Target, an archaeal Rpp14/Pop5 family protein: MTHPRKRYLLLELDLDPQEPGDQKIMYTRLIKTLKDLFGEFGLAQIELRSIESKGNLMIVRCRRGREHMVRCAALMLAFMDGKPIKVRTLRVSGTLNSLKRFLNKGSI

Starting binder, a nanobody: QVQLVESGGGLVQAGGSLRLSCAASGYTFTIDVVGWFRQAPGKEREGVAAMDWEGSVKLYADSVKGRFTISRDKGKNTVYLQMDSLKPEDTATYYCAAEVTRPGRPPYYQWGQGTQVTVSS

The two are predicted to dock like this:
Amino acid sequence: MTHPRKRYLLLELDLDPQEPGDQKIMYTRLIKTLKDLFGEFGLAQIELRSIESKGNLMIVRCRRGREHMVRCAALMLAFMDGKPIKVRTLRVSGTLNSLKRFLNKGSI
Amino acid sequence: QVQLVESGGGLVQAGGSLRLSCAASGYTFTIDVVGWFRQAPGKEREGVAAMDWEGSVKLYADSVKGRFTISRDKGKNTVYLQMDSLKPEDTATYYCAAEVTRPGRPPYYQWGQGTQVTVSS
């Protein structure tokens, strides 16, 4: 049985010490950015889910073929509200397990 | 190591057009995503447009949709912002940014130094 429809992105949040460190807040900002850029229907087609977070790392899942939409939104998010908040994609994978090693070690 | 250099800014009358360019250069790298940002005096920096390097997705802020077009020339490692129907509210310093990857390293954002766009009424 093939599992072809999902892609996982490992995101690094370069948090400002004066900003909230909550990954849920950053995920919410990512969702809002995707809605602003693609509308409600576009966001639904991405099928974005938050999978797991640890420290400044977060794993999200999207539909295969939608990775670049998430990456574009992360770039736009980096300067939302005029503060430089760096959100960068460290790795993209078709399997969750290959990303969990990096989550447990903190970074590549 | 990777440098982004903007050009094409200037003074233009409302209703006019400008084309910004952002040339990327440096030691071996790949570009994944590029974007344009702007900051007006006394305001926070905001996103204007972004696209993936393969050209499959282009994104625009609502305030510029239908007036601005992002594009790129892969052979010149250059990204463009065509700005039409300019308004005084578009007056800002415009920055390009790219998510770049060098061999053996995680991706990082690289920024240009900015180019001024002034739209007079």

The target's site spans a largely hydrophobic helical surface (C72, L75, M76, F79) with R71 at one end, and a strand running from R88 to R91. All structures and binding effects here are computed, not measured. Each chain is numbered sequentially, with no antibody scheme, and residues belong to the binder unless identified as the target's.

## Trial 1: all three loops

The starting nanobody, our first working design, has no reliable pose, so the residues replaced in V33W/M51W/E99L/Y109L have no known partners. In this variant, predicted recognition of the target is poorer. The pose stays uncertain, leaving no contacts to explain why, and the swaps are dropped.

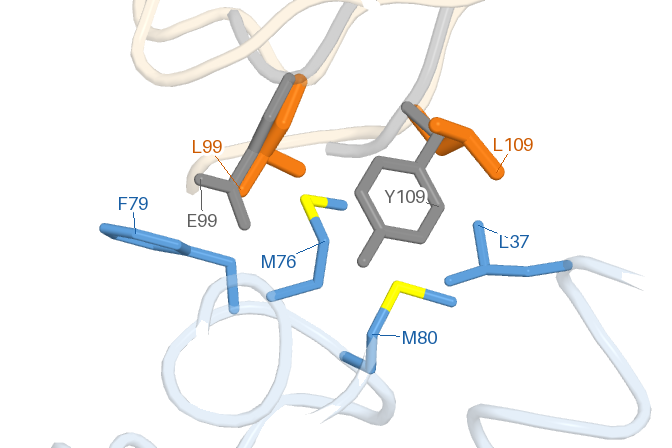
Y109L and E99L near target M76 and F79, with the old binder overlaid on the new pose, old side chains gray, new ones orange and target residues blue. Dashes in these pictures mark polar contacts in a single prediction; some don't hold up in repeat predictions, and the text doesn't count them.

## Trial 2: CDR2 and CDR3

S56Q/Y109W enlarges two more residues without assigned contacts. The computed result is weaker binding. Again no dependable pose emerges to interpret, and the starting sequence stays.

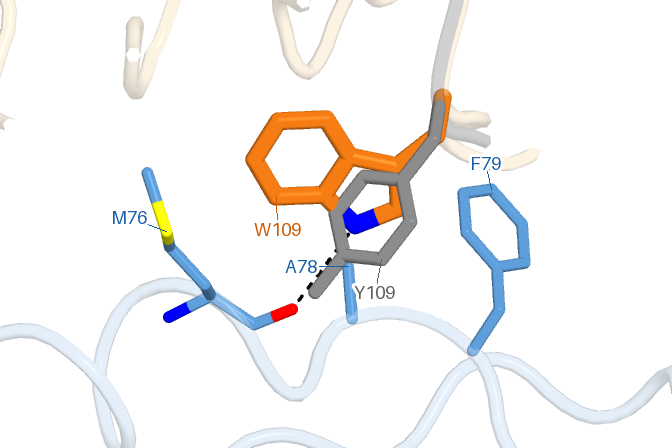
Y109W near target M76, A78 and F79, with the old binder overlaid on the new pose.

## Trial 3: adjacent prolines

P106F/P107S replaces two CDR3 prolines, also without known partners. Binding is expected to increase greatly, and this becomes the working design.

A credible pose appears. F106 packs against target L90, R91, F102 and I108, while S107 forms a backbone-to-backbone hydrogen bond with target L90. Replacing proline frees a backbone NH, so the loop can probably pair with the strand while the new ring covers a hydrophobic patch. The swaps arrive together and share the credit.

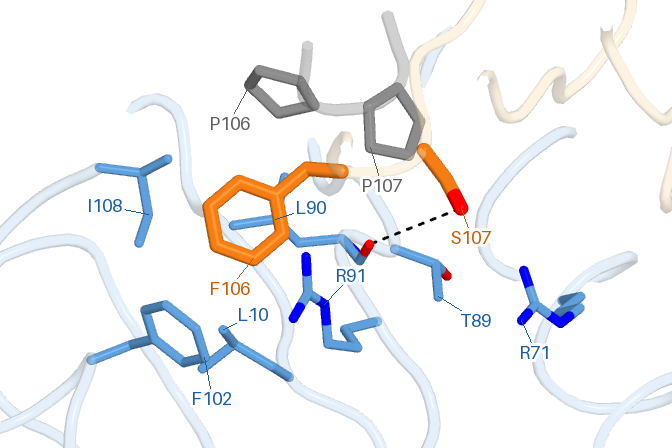
P106F and P107S beside target L10, L90, R91, F102 and I108.

## Trial 4: two charged residues

D32H/R105W changes an aspartate in a salt bridge with target R71 and an arginine that grazes target R91. Predicted recognition is better, and both swaps join the working design.

H32 still packs against target R71, without the salt bridge, W105 only grazes target R91, and S107 loses a hydrogen bond to target L90 while retaining the backbone pairing. Removing a positive charge near an arginine may help, but the contacts do not explain the gain.

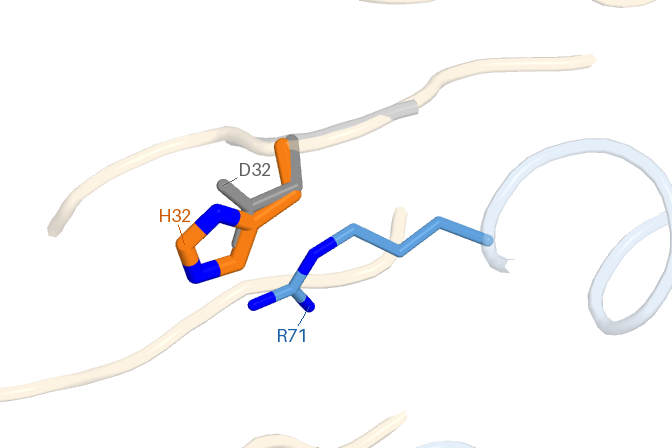
D32H beside target R71.

## Trial 5: two hydroxyls

S107G/Y109F removes two hydroxyls. S107 bonds with target R88 and L90, while Y109 lies against target L75, A78, F79 and R88 and hydrogen-bonds to the backbone of target V87. Computed binding is much weaker, so the working design stands.

G107 keeps only the backbone pairing. F109 loses the hydrogen bond and packs against target L75 and I85 instead. The tyrosine hydroxyl may hold the ring in place, though glycine could also loosen the loop.

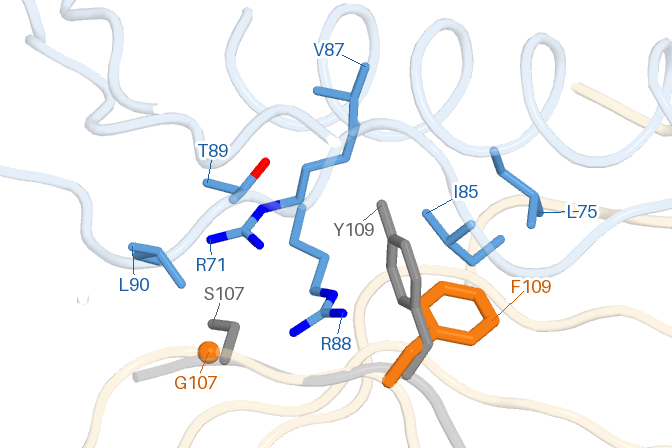
S107G and Y109F among target L75, I85, V87, R88 and L90.

## Trial 6: positions 32 and 106

H32N/F106P alters the histidine against target R71 and the ring nestled among target L10, L90, R91, F102 and I108. Binding is expected to fall sharply, and neither swap is kept.

N32 still meets target R71, but P106 hardly reaches target L90, and the backbone pairing of S107 disappears. The emptied hydrophobic patch is the likelier cause.

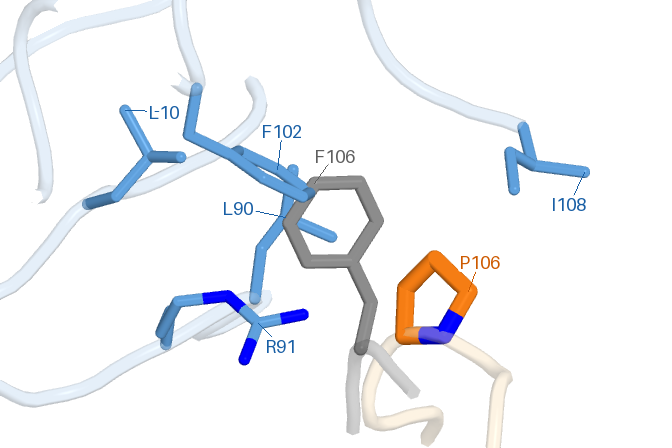
F106P facing target L10, L90, R91, F102 and I108.

## Trial 7: a charge reversal

In E99R/G104L, the old glutamate forms a salt bridge with target R71, and the glycine brushes target R91. Recognition is predicted to be far poorer, and the pair is discarded.

The nanobody takes a different pose, with R99 against target L75, F79 and I85, and L104 making no lasting contact. Repulsion from target R71 plausibly contributes to the move.

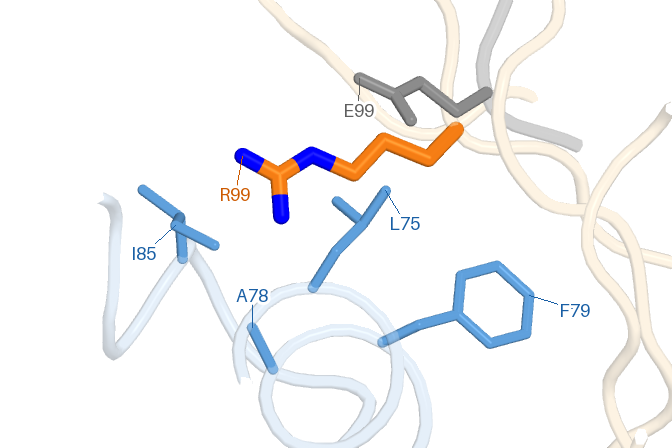
E99R near target L75, F79 and I85, with the old binder overlaid on the new pose.

## Trial 8: across the paratope

I31T/D52S/R102Y/S107P changes two residues without steady contacts (I31 and R102), D52 against target H68, and the strand-pairing S107. The calculation gives much weaker binding, leaving the working design unchanged.

T31 and Y102 stay uninvolved, and S52 still touches target H68. P107, lacking an NH, loses the backbone pairing with target L90, and F106 slips off target L10 and R91. Proline is the natural suspect, although it is not tested alone.

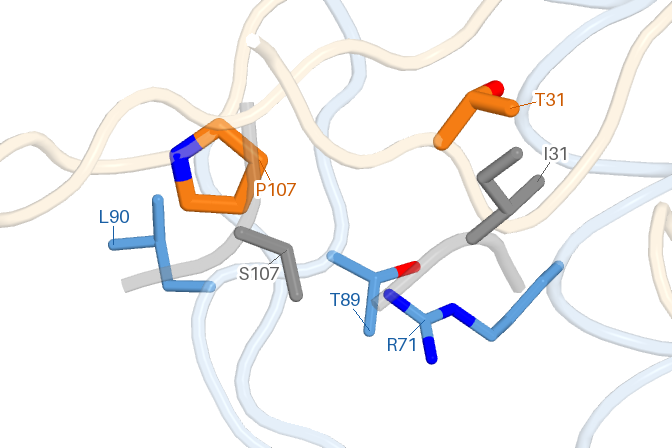
I31T and S107P, with target R71, T89 and L90.

## Trial 9: larger side chains

H32K/V34F/D52I/S107F involves residues that meet target R71, L75 (lightly), H68 and L90, respectively. Binding is expected to drop steeply, and the variant is set aside.

No trustworthy pose remains. Lysine beside an arginine, or a bulky ring against the strand, could be responsible, but there are no contacts to settle it.

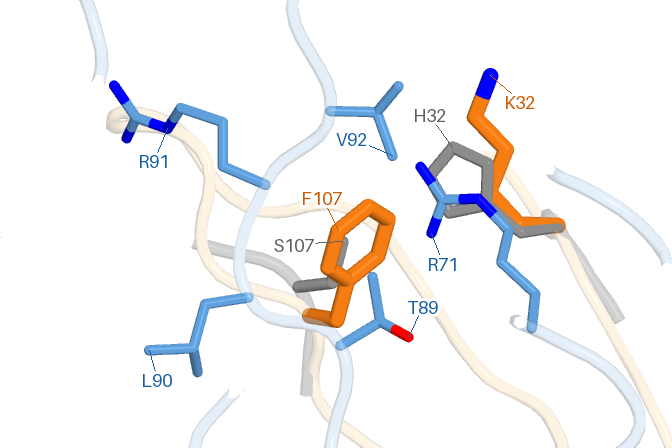
H32K and S107F overlaid on the earlier pose, near target R71, T89, L90 and R91.

## Trial 10: over the helix

V33F/Y109M changes the valine packed against target R71, C72 and L75, and the tyrosine spanning helix and strand. Predicted recognition is far poorer, so both original residues stay.

The pose again becomes uncertain. Phenylalanine may be too large for the valine's space, and methionine offers neither a flat ring nor a hydroxyl.

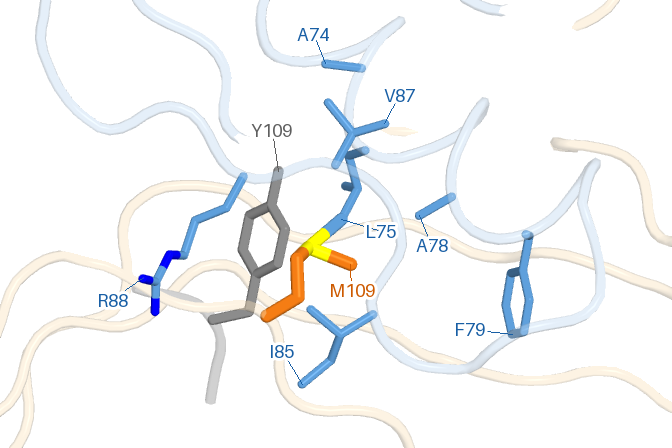
Y109M near target L75, A78, F79, V87 and R88.

## Trial 11: along the strand

S107D/Y109A replaces the serine paired with target L90 and the tyrosine covering target L75, A78, F79 and R88. Modelled binding is much weaker, and the swaps are not retained.

D107 keeps the pairing and gains a salt bridge with target R71, but A109 merely skims target R88, and V33, E99 and F106 all lose some packing. The new charge pair apparently cannot make up for the missing ring.

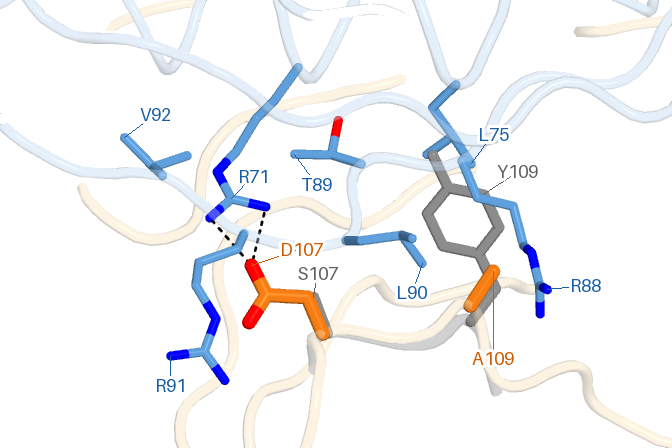
S107D and Y109A beside target R71, L75, R88 and L90.

## Trial 12: the CDR3 tip

G104S/F106I changes the glycine near target R91 and the phenylalanine on the hydrophobic patch. A large decrease in binding is expected, and the working design holds.

S104 has no stable partner, and I106 reaches only target I108. As with proline, the smaller side chain leaves most of the patch uncovered, suggesting that hydrophobicity without reach is insufficient.

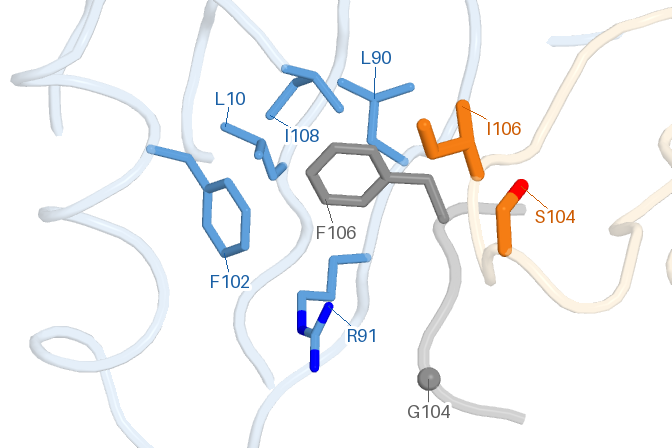
G104S and F106I near target L10, L90, R91, F102 and I108.

## Trial 13: around target R71

V33L/E99I alters two neighbors of target R71, the packed valine and the salt-bridging glutamate. Recognition is predicted to be much poorer, and neither swap goes forward.

The pose is no longer reliable. Isoleucine cannot form the salt bridge, and leucine may crowd the helix, but their effects cannot be separated.

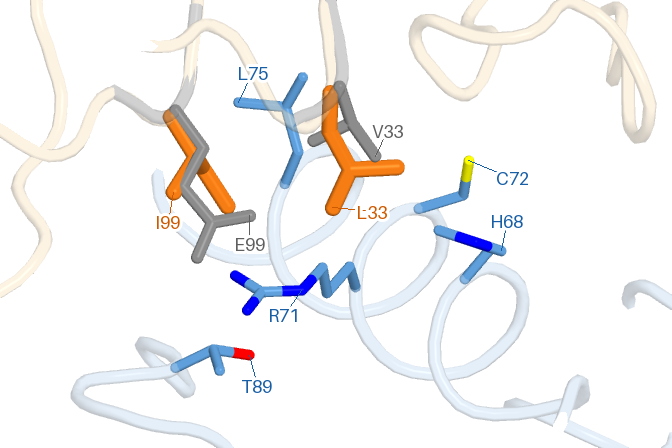
V33L and E99I overlaid on the earlier pose, near target R71, C72 and L75.

## Trial 14: small side chains

In G35S/A50L/D52G/G104S, the two old glycines lightly touch target L75 and R91, A50 packs against target M76, and D52 against target H68. Computed binding is far weaker, so the set is dropped.

L50 adds contact with target L75, which S35 still only grazes. However, G52 leaves target H68, S104 has no steady partner, and F106 loses target L10. The added bulk may shift how the nanobody sits.

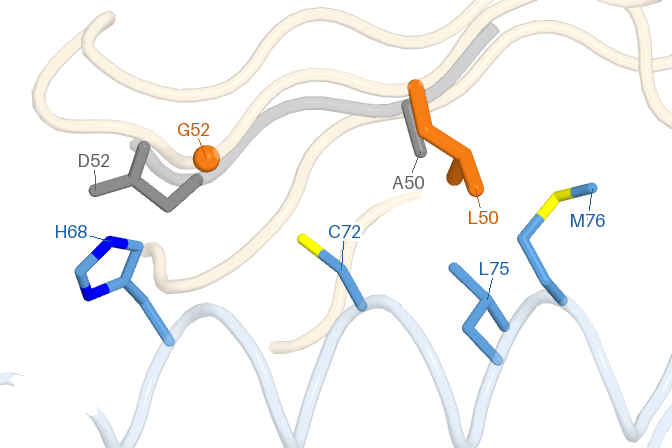
A50L and D52G beside target H68, C72, L75 and M76.

## Trial 15: the periphery

V34I/K58T/W105Q/Y108T changes K58, which has no steady contact, and three residues that just brush the target, at its L75, R91 and R88, respectively. Binding is expected to increase, and all four swaps enter the working design.

I34 and Q105 remain marginal, T58 and T108 make no lasting contact, and E99 gains packing against target T89. The loops may settle more comfortably, but the contacts explain little and single out no swap.

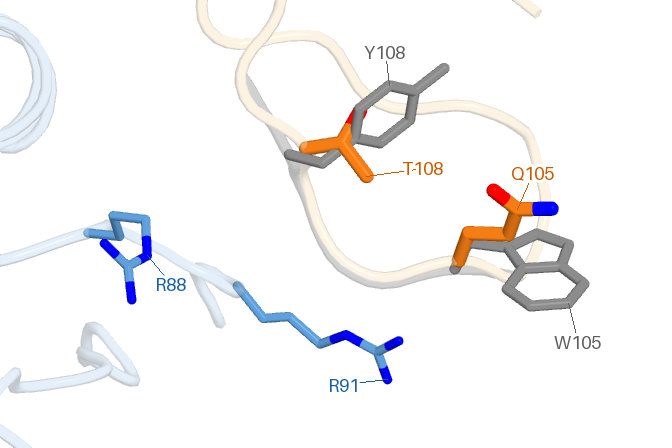
W105Q and Y108T near target R88 and R91.

## Trial 16: positions 52 and 104

D52F/G104N replaces the aspartate against target H68 and the glycine skimming target R91. Predicted recognition is far poorer, and the working design is unchanged.

F52 reaches target H68 and M69, and Y109 gains hydrogen bonds, but V57 loses target F38 and H68, and E99 leaves target T89. The ring may displace its neighbor V57. N104 makes no steady contact, like the other replacements there, so the loop may need glycine's flexibility.

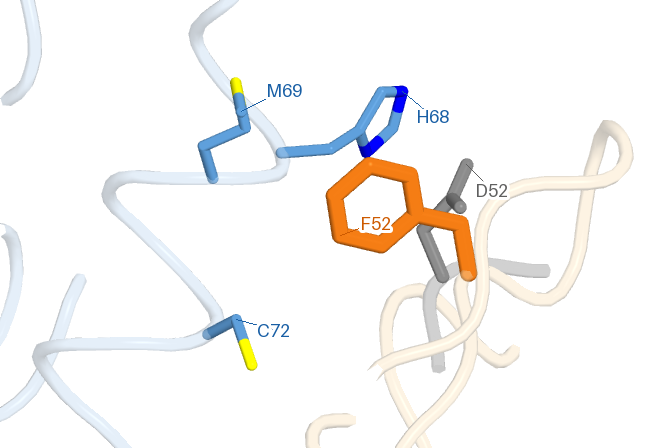
D52F beside target H68, M69 and C72.

## What the target wants

The best design comes from trial 15. It carries D32H/V34I/K58T/R105Q/P106F/P107S/Y108T, with a confident pose and far better predicted binding than the start.

Final sequence: QVQLVESGGGLVQAGGSLRLSCAASGYTFTIHVIGWFRQAPGKEREGVAAMDWEGSVTLYADSVKGRFTISRDKGKNTVYLQMDSLKPEDTATYYCAAEVTRPGQFSTYQWGQGTQVTVSS

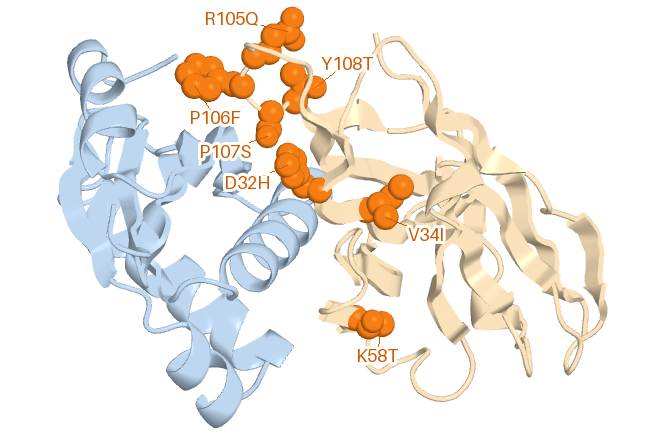
The final complex, with the target pale blue, the binder pale orange and changed side chains as orange spheres.

The predictions favor a CDR3 that pairs with the target's strand: a large aromatic at 106 covering target L10, L90, F102 and I108, serine at 107 with its backbone bonded to target L90, and tyrosine at 109 packing on the helix while hydrogen-bonding to the strand. Around target R71, they favor acidic E99, compact V33 and histidine at 32.

Unchanged residues complete the modelled interface. F37, A97 and W111 gather around target F79, R45 forms a salt bridge with target D81, D52 meets target H68, and V57 and L59 cover target F38.

The predictions argue against proline at 106 or 107, smaller side chains at 106 or 109, extra bulk at 33, and loss of E99's charge or of G104, while peripheral positions such as 58, 105 and 108 accept polar residues. Since every swap is tested in company, these preferences remain inferences.